Mutating a nanobody against an ester cyclase

The target, an ester cyclase from Actinomycetes: MNNRARAAALAVFDAINTGELSGLDDLVTEDFVDHGSPFPLPPGPAGYRQVLTFVHHVLGIRYTIDDIFDTDDRVVVRATATGVGVDTIHGPGTEGKSYQMTTVHIYRTEGSLLAEHWGVRDELGARIQLGSLPAPDPGAFANAPQGA

The starting nanobody: QVQLQESGGGLVQAGGSLRLSCAASGRTFSTKIMGWFRKAPGKEREFVAAIVLGFGVTYYADSVKGRFAFSRDNAKNTVYLQMNSLKPEDTAVYYCVALEDYDIDLFRKGEEVYWGQGTQVTVSS

Predicted structure:
């Protein structure tokens, strides 16, 4: 049971939602590693602040927490992300549109602090909602032209 | 500093319902967890229920689980506790409690928390 690390994870998600990231130094280890970043980061709170600034300001992502639990050395968060389309990231024609996607976040803990982060996101669902990828259509396989 | 004002207490017959409310004012942006403790005559204050603001994660004491529930209308720094199927042993002064931290264990212990004035709930048979 690691209630302090669970509290730290909740504080991170609050910080992402508000954009007030100055408190990360008190929430993550000095050698913190984020494995989910789409670009290279320095270690520790500086790197996490950099990617979370991107998440909040560029992607416009806001989280609703759907489930949270912990073990002695892990905190797991299942959350729904609501974000906005960005043409250079999601493809042309996505700007101004929004999406919802399920995300899962796993933190390795060291005492009361978060030490590592793995994030998994439903990017396929997001791109389908934004119109940059087609949704699978089961009828399309039944109606596909034979030998066209 | 946050100030807490309870309302909704009163006298009710066993099996009845009451809805407690707690309005937070003052320094409310720092409040992370709100909830309720109760004090019955001859007993220590005990944890009843808590909700993590902004996320809706809830915790209940075993003695009230399934009978008490937070209402979904938690706008404007007010939380509501619906108390159904009330029993005489629920008779107590109910205190709204707030914590400026996400640590539910601090909340359950009543440590580092802010307390309201209390509202009397009396359940008669």
């Amino acid at each position: 049971m690691n209630n302090r690390a669970r509290a730290a994870a909740l504080a991170v998600f609050d910080a992402i939602n508000t954009g007030e990231l100055s408190g990360l130094d008190d929430l993550v280890t000095e050698d913190f590693v984020d494995h989910g970043s789409p670009f290279p980061l320095p270690p520790g709170p500086a790197g996490y602040r950099q990617v979370l600034t991107f998440v909040h300001h560029v992607l416009g992502i806001r989280y609703t927490i759907d489930d949270i639990f912990d073990t002695d050395d892990r905190v797991v968060v299942r959350a729904t992300a609501t974000g906005v389309g960005v043409d250079t990231i999601h493809g042309p024609g996505t700007e101004g549109k929004s999406y919802q996607m399920t995300t899962v976040h796993i933190y390795r803990t060291e005492g009361s602090l978060l030490a590592e982060h793995w994030g998994v996101r439903d990017e396929l669902g997001a791109r389908i909602q934004l119109g940059s990828l087609p949704a699978p259509d089961p009828g399309a396989f039944a109606n596909a032209p034979q030998g066209a | 500093q946050v100030q807490l004002q309870e309302s909704g207490g009163g006298l009710v017959q066993a099996g009845g319902s009451l809805r407690l409310s707690c309005a937070a004012s003052g320094r409310t942006f720092s409040t992370k967890i709100m909830g309720w403790f109760r004090k019955a005559p001859g007993k220590e204050r005990e944890f009843v229920a808590a909700i993590v603001l902004g996320f809706g994660v809830t915790y209940y004491a075993d003695s009230v689980k399934g009978r008490f529930a937070f209402s979904r209308d938690n706008a404007k720094n007010t939380v509501y506790l619906q108390m159904n199927s009330l029993k005489p042993e629920d008779t107590a002064v109910y205190y709204c409690v707030a914590l400026e931290d996400y640590d539910i264990d601090l909340f359950r212990k009543g440590e580092e928390v802010y307390w309201g004035q209390g509202t009397q709930v009396t359940v008669s048979s």

The site combines a helical stretch of the target, from Asn3 to Asn17, with strand residues including Ile65 and Ile68. Target Leu10, Phe13 and Ile65 form a hydrophobic patch, while Arg4, Arg6 and Asp14 supply charge. The starting binder covers the patch with CDR2 and meets the helix with CDR3. Numbering is sequential along each chain, with no antibody scheme.

All structures and outcomes here, however plausible, are computed rather than measured. Each mutant is made from, and compared with, the best design so far, called the incumbent. All mutations are in the binder.

1. Q: Does p.Phe55Tyr + p.Leu106Glu bind more tightly or more loosely than the starting design? A: More loosely, by prediction. Binder Phe55, in CDR2, rests against target Leu10, Phe13, Asp14 and Ile65, while Leu106, in CDR3, grazes target Arg4. The mutant cannot be placed reliably. A hydroxyl may be unwelcome in the hydrophobic patch, but either mutation could be responsible.

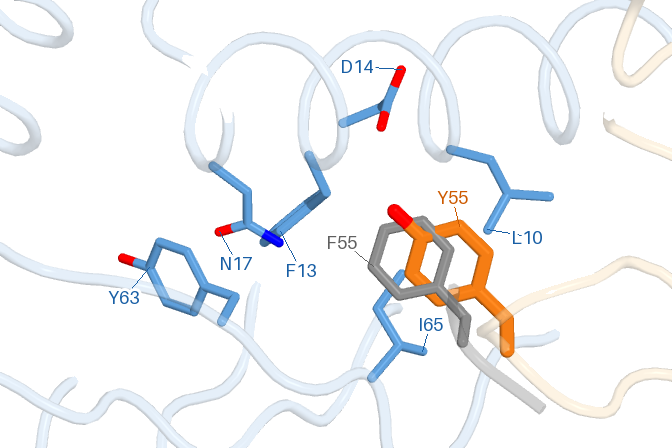
The p.Phe55Tyr site, with the old side chain gray, the new one orange, and target residues including Leu10, Phe13 and Ile65 blue. Each close-up shows one of several predicted models, with close polar atoms joined by dashes; the text counts only contacts that most of the models share.

2. Q: What does p.Tyr59Asn + p.Leu106Gly do to binding? A: It is predicted to weaken it. Binder Tyr59, in CDR2, only brushes target Arg6, as Leu106 does target Arg4. Such light contacts do little to explain the loss, and the mutant yields no dependable pose.

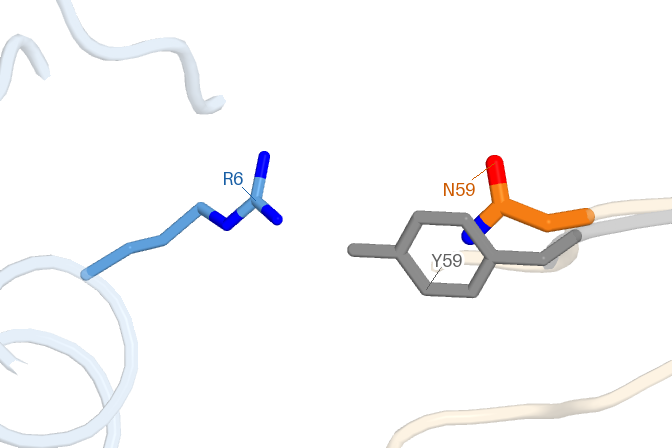
Mutation p.Tyr59Asn, overlaid on the earlier pose, beside target Arg6.

3. Q: Will the target be bound less tightly after p.Phe55Ile? A: No, more tightly, by prediction, and this mutant becomes the incumbent. Ile55 keeps the packing against target Leu10, Phe13, Asp14 and Ile65 and adds a backbone-to-backbone hydrogen bond with Ile65, although binder Lys32 loses its salt bridge to target Asp14. A smaller aliphatic side chain plausibly lets the loop approach the strand while still covering the patch.

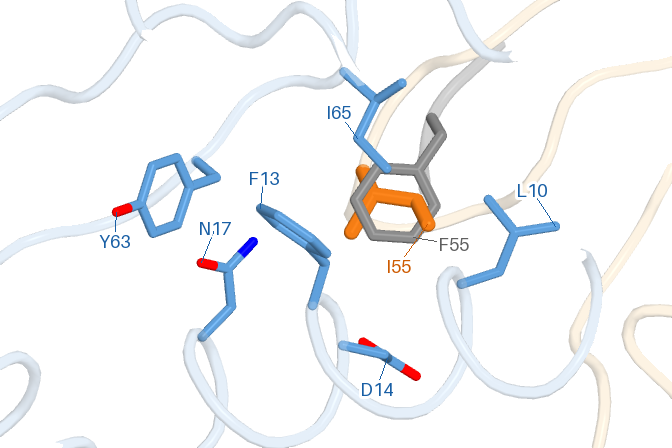
Mutation p.Phe55Ile among target Leu10, Phe13, Asp14 and Ile65.

4. Q: What does p.Phe29Ser + p.Ile104Val do to the interaction? A: It greatly tightens the modelled interaction, and both mutations are carried forward. Position 29, in CDR1, has no lasting target contact before or after. Position 104, in CDR3, trades a faint touch on target Arg6 for one on Leu10, and binder Asp105 loses its hydrogen bond to target Asn3. These contacts do not explain the gain, and neither mutation can be credited alone.

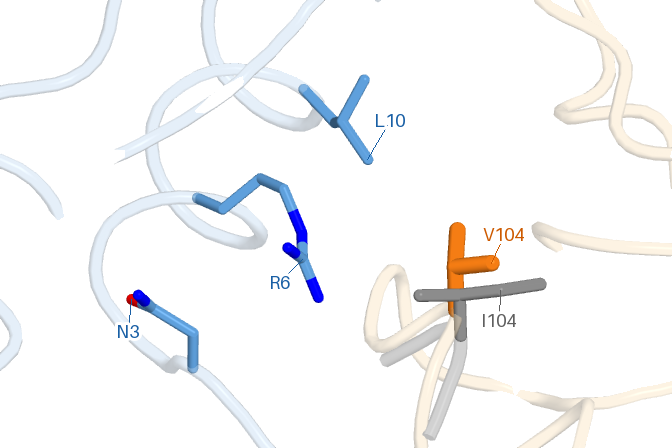
Mutation p.Ile104Val with target Asn3, Arg6 and Leu10.

5. Q: With p.Lys32Gln + p.Val57Ile, is binding tightened or loosened? A: Greatly loosened, by the look of the prediction. In the incumbent, Lys32 of CDR1 just reaches target Asp14, and Val57 of CDR2 leans on target Ile65. No trustworthy pose emerges for the mutant. Removing a positive charge near the aspartate could hurt, as could crowding the strand.

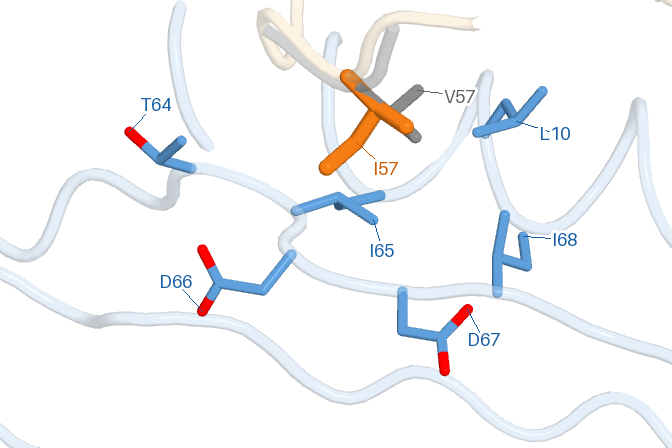
Mutation p.Val57Ile, overlaid on the earlier pose, near target Leu10, Ile65 and Ile68.

6. Q: Would you expect p.Gly54Leu + p.Tyr102Ile to bind more tightly or more loosely than the incumbent? A: Far more loosely, the prediction says. The backbone of Gly54, in CDR2, hydrogen-bonds to target Asn17. Tyr102, in CDR3, lies along target Ala7, Leu10, Ala11 and Asp14 and hydrogen-bonds to that aspartate. The mutant's placement is uncertain, but isoleucine offers neither a flat ring nor a hydroxyl, and leucine may crowd CDR2.

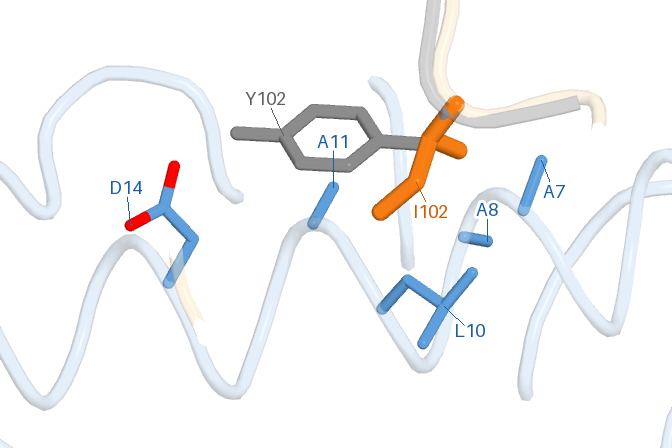
Mutation p.Tyr102Ile, overlaid on the earlier pose, against target Ala7, Leu10, Ala11 and Asp14.

7. Q: What does p.Ile55Phe do to binding? A: It sharply weakens predicted binding. The restored phenylalanine still meets target Phe13, Asp14 and Ile65, but gives up the Leu10 packing and the backbone bond to Ile65. Binder Gly54 and Tyr102 lose their hydrogen bonds too, although Val57 gains contact with target Ile68. Together with mutant 3, this suggests that the ring is too bulky for the loop to seat well.

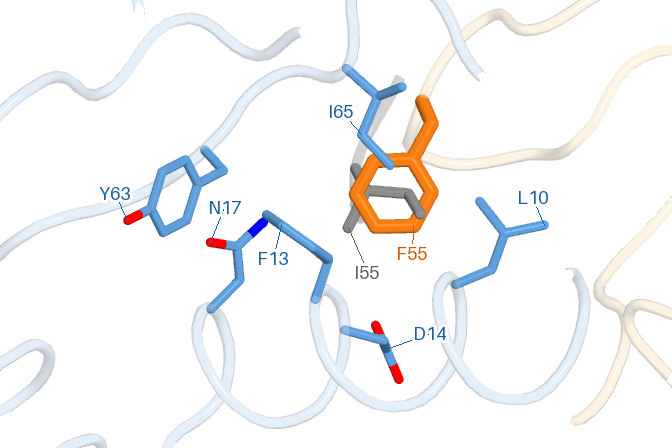
Mutation p.Ile55Phe among target Leu10, Phe13, Asp14 and Ile65.

8. Q: Will the target be held less tightly after p.Leu53Ile + p.Tyr102Ile? A: Yes, much less tightly, as computed. Binder Leu53, in CDR2, only skims target Asp14, whereas Tyr102 lies broadly on the helix. The new contacts cannot be assigned with confidence. Losing the tyrosine, as in mutant 6, is the likelier cause, though neither mutant isolates it.

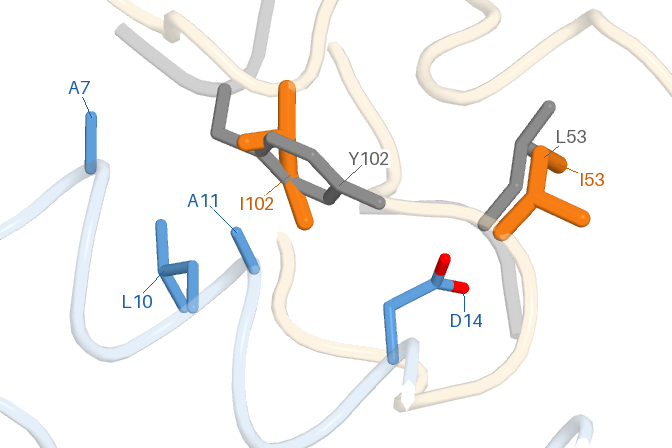
Mutations p.Leu53Ile + p.Tyr102Ile with target Ala7, Leu10, Ala11 and Asp14.

9. Q: How does p.Leu53Phe affect the interaction? A: It loosens the predicted interaction. Leucine and phenylalanine alike make only glancing contact with target Asp14, so the interface offers no explanation. The ring might instead disturb the shape of CDR2.

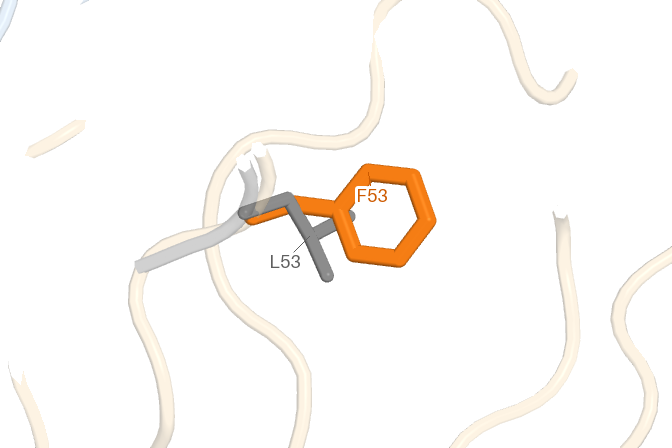
Mutation p.Leu53Phe, with no target residue near enough to draw.

10. Q: With p.Asp101Arg + p.Tyr102Gln, is binding tightened or loosened? A: Loosened a great deal, going by the model. Binder Asp101, in CDR3, forms a salt bridge with target Arg4, so arginine would put like charges together. Glutamine, meanwhile, lacks the ring that Tyr102 lays on the helix. Both explanations are inferences, since the mutant has no convincing pose.

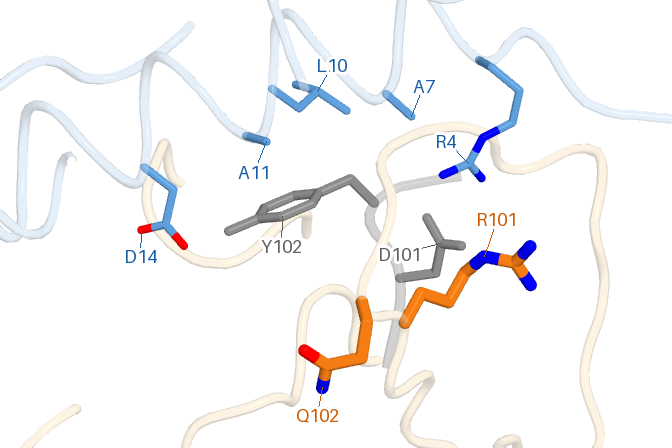
Mutations p.Asp101Arg + p.Tyr102Gln, overlaid on the earlier pose, near target Arg4, Ala7, Leu10 and Asp14.

11. Q: Does p.Tyr59Gln + p.Asp101Glu bind more tightly or more loosely than the incumbent? A: Much more loosely, by prediction. Binder Tyr59 now lightly touches target Ile68, and Asp101 pairs with target Arg4; how the mutant sits is unresolved. Glutamate keeps the charge, so its extra length may matter, or the loss may come from removing the ring at 59.

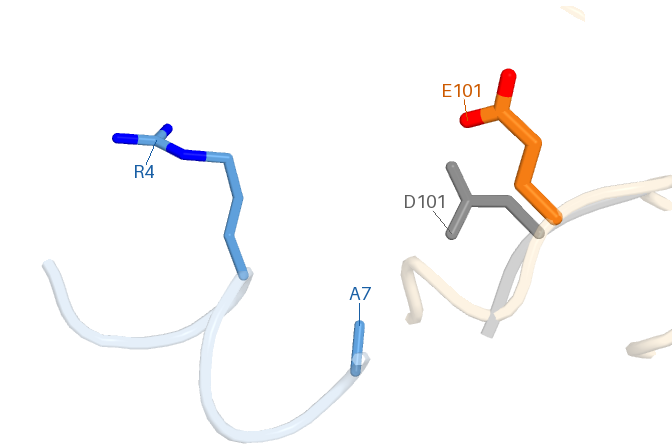
Mutation p.Asp101Glu beside target Arg4 and Ala7.

12. Q: What does p.Gly54Met do to binding? A: It is expected to weaken it severely. Met54 packs against target Leu10, Asp14 and Ile65 in place of glycine's backbone bond to Asn17, and the binder shifts. Binder Lys32 regains its salt bridge, but Ile55 loses its packing with target Phe13 and Asp14 and its backbone bond to Ile65. Methionine seems to compete with its neighbour for the same patch.

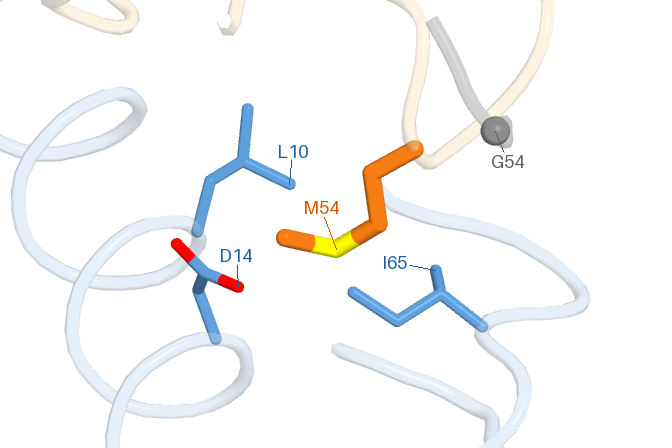
Mutation p.Gly54Met, with the old binder overlaid on the new pose, near target Leu10, Asp14 and Ile65.

13. Q: Will the target be bound less tightly after p.Gly56Trp + p.Tyr102His? A: Yes, less tightly in the model. Position 56, in CDR2, scarcely reaches target Ile65 with either residue. His102 preserves tyrosine's packing on the helix and its hydrogen bond to target Asp14, as a polar ring can. The contacts therefore leave this loss unexplained.

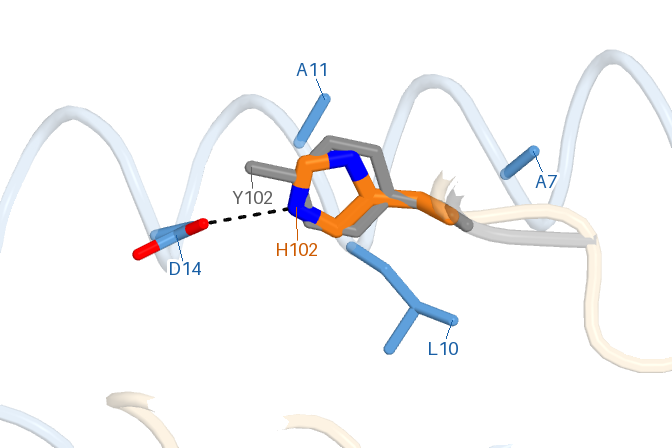
Mutation p.Tyr102His against target Ala7, Leu10, Ala11 and Asp14.

14. Q: What does p.Ile55Gly + p.Asp101Ser do to the interaction? A: It greatly loosens the computed interaction. The binder gives up both the side chain covering target Leu10, Phe13 and Ile65 and a charge paired with target Arg4, and no reliable pose remains. Either loss could matter; glycine presumably leaves the patch unfilled.

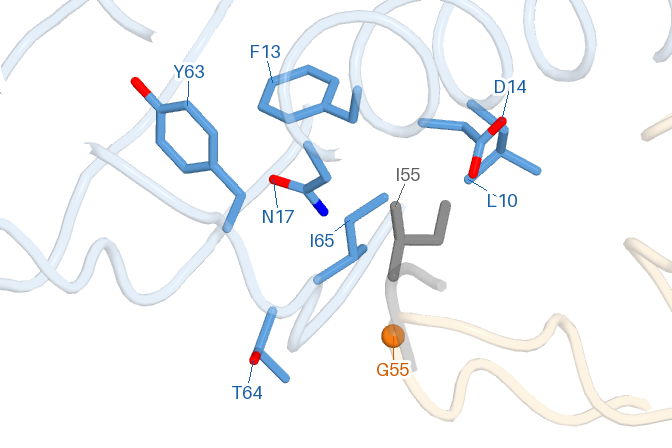
Mutation p.Ile55Gly among target Leu10, Phe13, Asp14 and Ile65.

15. Q: With p.Ile55Phe + p.Asp103Asn, is binding tightened or loosened? A: Strongly loosened, to judge by the prediction. Binder Asp103, in CDR3, makes a salt bridge to target Arg4 that neutral asparagine cannot, and the mutant's position is uncertain. Since phenylalanine in the hydrophobic patch is very costly by itself in mutant 7, the price of losing this charge remains unknown.

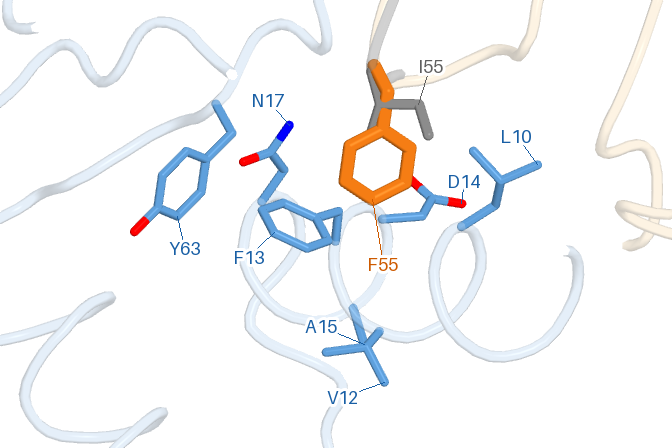
Mutation p.Ile55Phe, overlaid on the earlier pose, near target Leu10, Phe13 and Asp14.

16. Q: Would p.Gly54Ser + p.Tyr102Met bind more tightly or more loosely than the incumbent? A: Far more loosely, as modelled. Ser54 keeps the backbone bond to target Asn17 and adds packing and a hydrogen bond to Asp14. Binder Lys32 also packs and pairs with that aspartate, and Asp105 bonds to target Asn3 again. However, Met102 lacks tyrosine's contact with target Ala7 and hydrogen bond to Asp14, and binder Ile55 stops packing against Asp14. The new contacts apparently fail to repay what is lost.

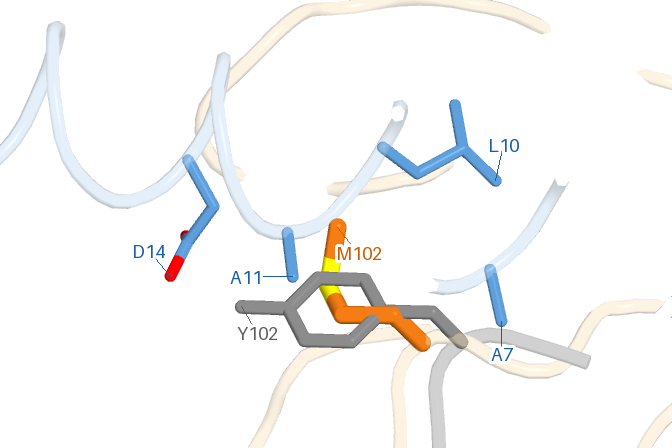
Mutation p.Tyr102Met against target Ala7, Leu10, Ala11 and Asp14.

17. Q: What does p.Ile55Leu + p.Arg108Lys do to binding? A: It strengthens predicted binding, and both mutations are kept. Leu55 retains the packing on target Leu10, Phe13, Asp14 and Ile65 and the backbone bond to Ile65, though binder Gly54 loses its bond to target Asn17. Position 108, in CDR3, makes no persistent contact either way. Leucine may fit the patch better, but its contribution is not isolated.

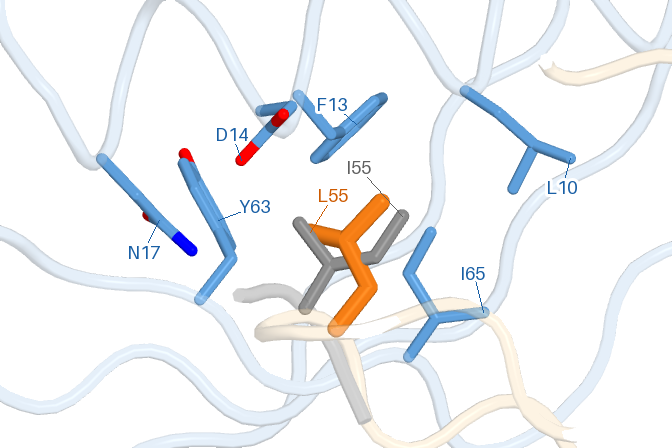
Mutation p.Ile55Leu among target Leu10, Phe13, Asp14 and Ile65.

Mutant 17 is the best design overall. It carries p.Phe29Ser + p.Phe55Leu + p.Ile104Val + p.Arg108Lys, has a confidently modelled interface, and is predicted to bind far more tightly than the start.

Its sequence: QVQLQESGGGLVQAGGSLRLSCAASGRTSSTKIMGWFRKAPGKEREFVAAIVLGLGVTYYADSVKGRFAFSRDNAKNTVYLQMNSLKPEDTAVYYCVALEDYDVDLFKKGEEVYWGQGTQVTVSS

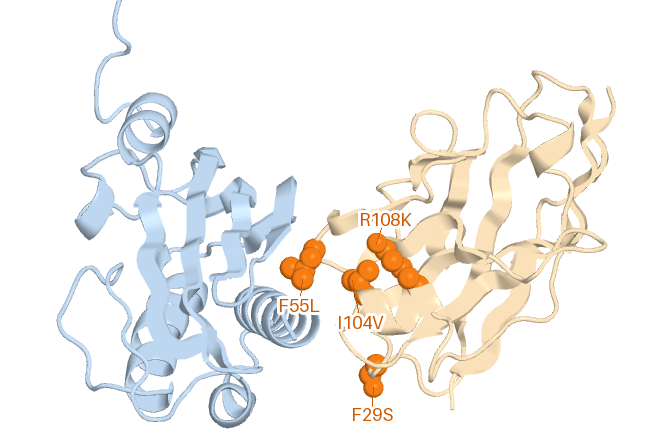
The final complex, with the target pale blue, the binder pale orange, and side chains that differ from the start as orange spheres.

What, then, does this target want? The predictions favor a medium-sized aliphatic residue, leucine or isoleucine, at binder position 55, covering target Leu10, Phe13 and Ile65 while its backbone bonds to the strand. Beside it, binder Val57 rests on target Ile65 and Ile68. They also favor keeping tyrosine at 102, lying along the helix and bonded to target Asp14, although every replacement there comes with a second mutation.

Acidic CDR3 residues appear to suit the basic start of the helix, but their partners vary. Binder Asp101 and Asp103 pair with target Arg4 in earlier incumbents; in the final design, Asp103 hydrogen-bonds to target Asn3 and Asp105 pairs with target Arg6. Binder Ser29 and Val104 are worth keeping together, though their benefit is unexplained.

The predictions argue against phenylalanine at 53 or 55, against replacing Gly54 with something larger, and against gaining contacts at the expense of those made by positions 55 and 102.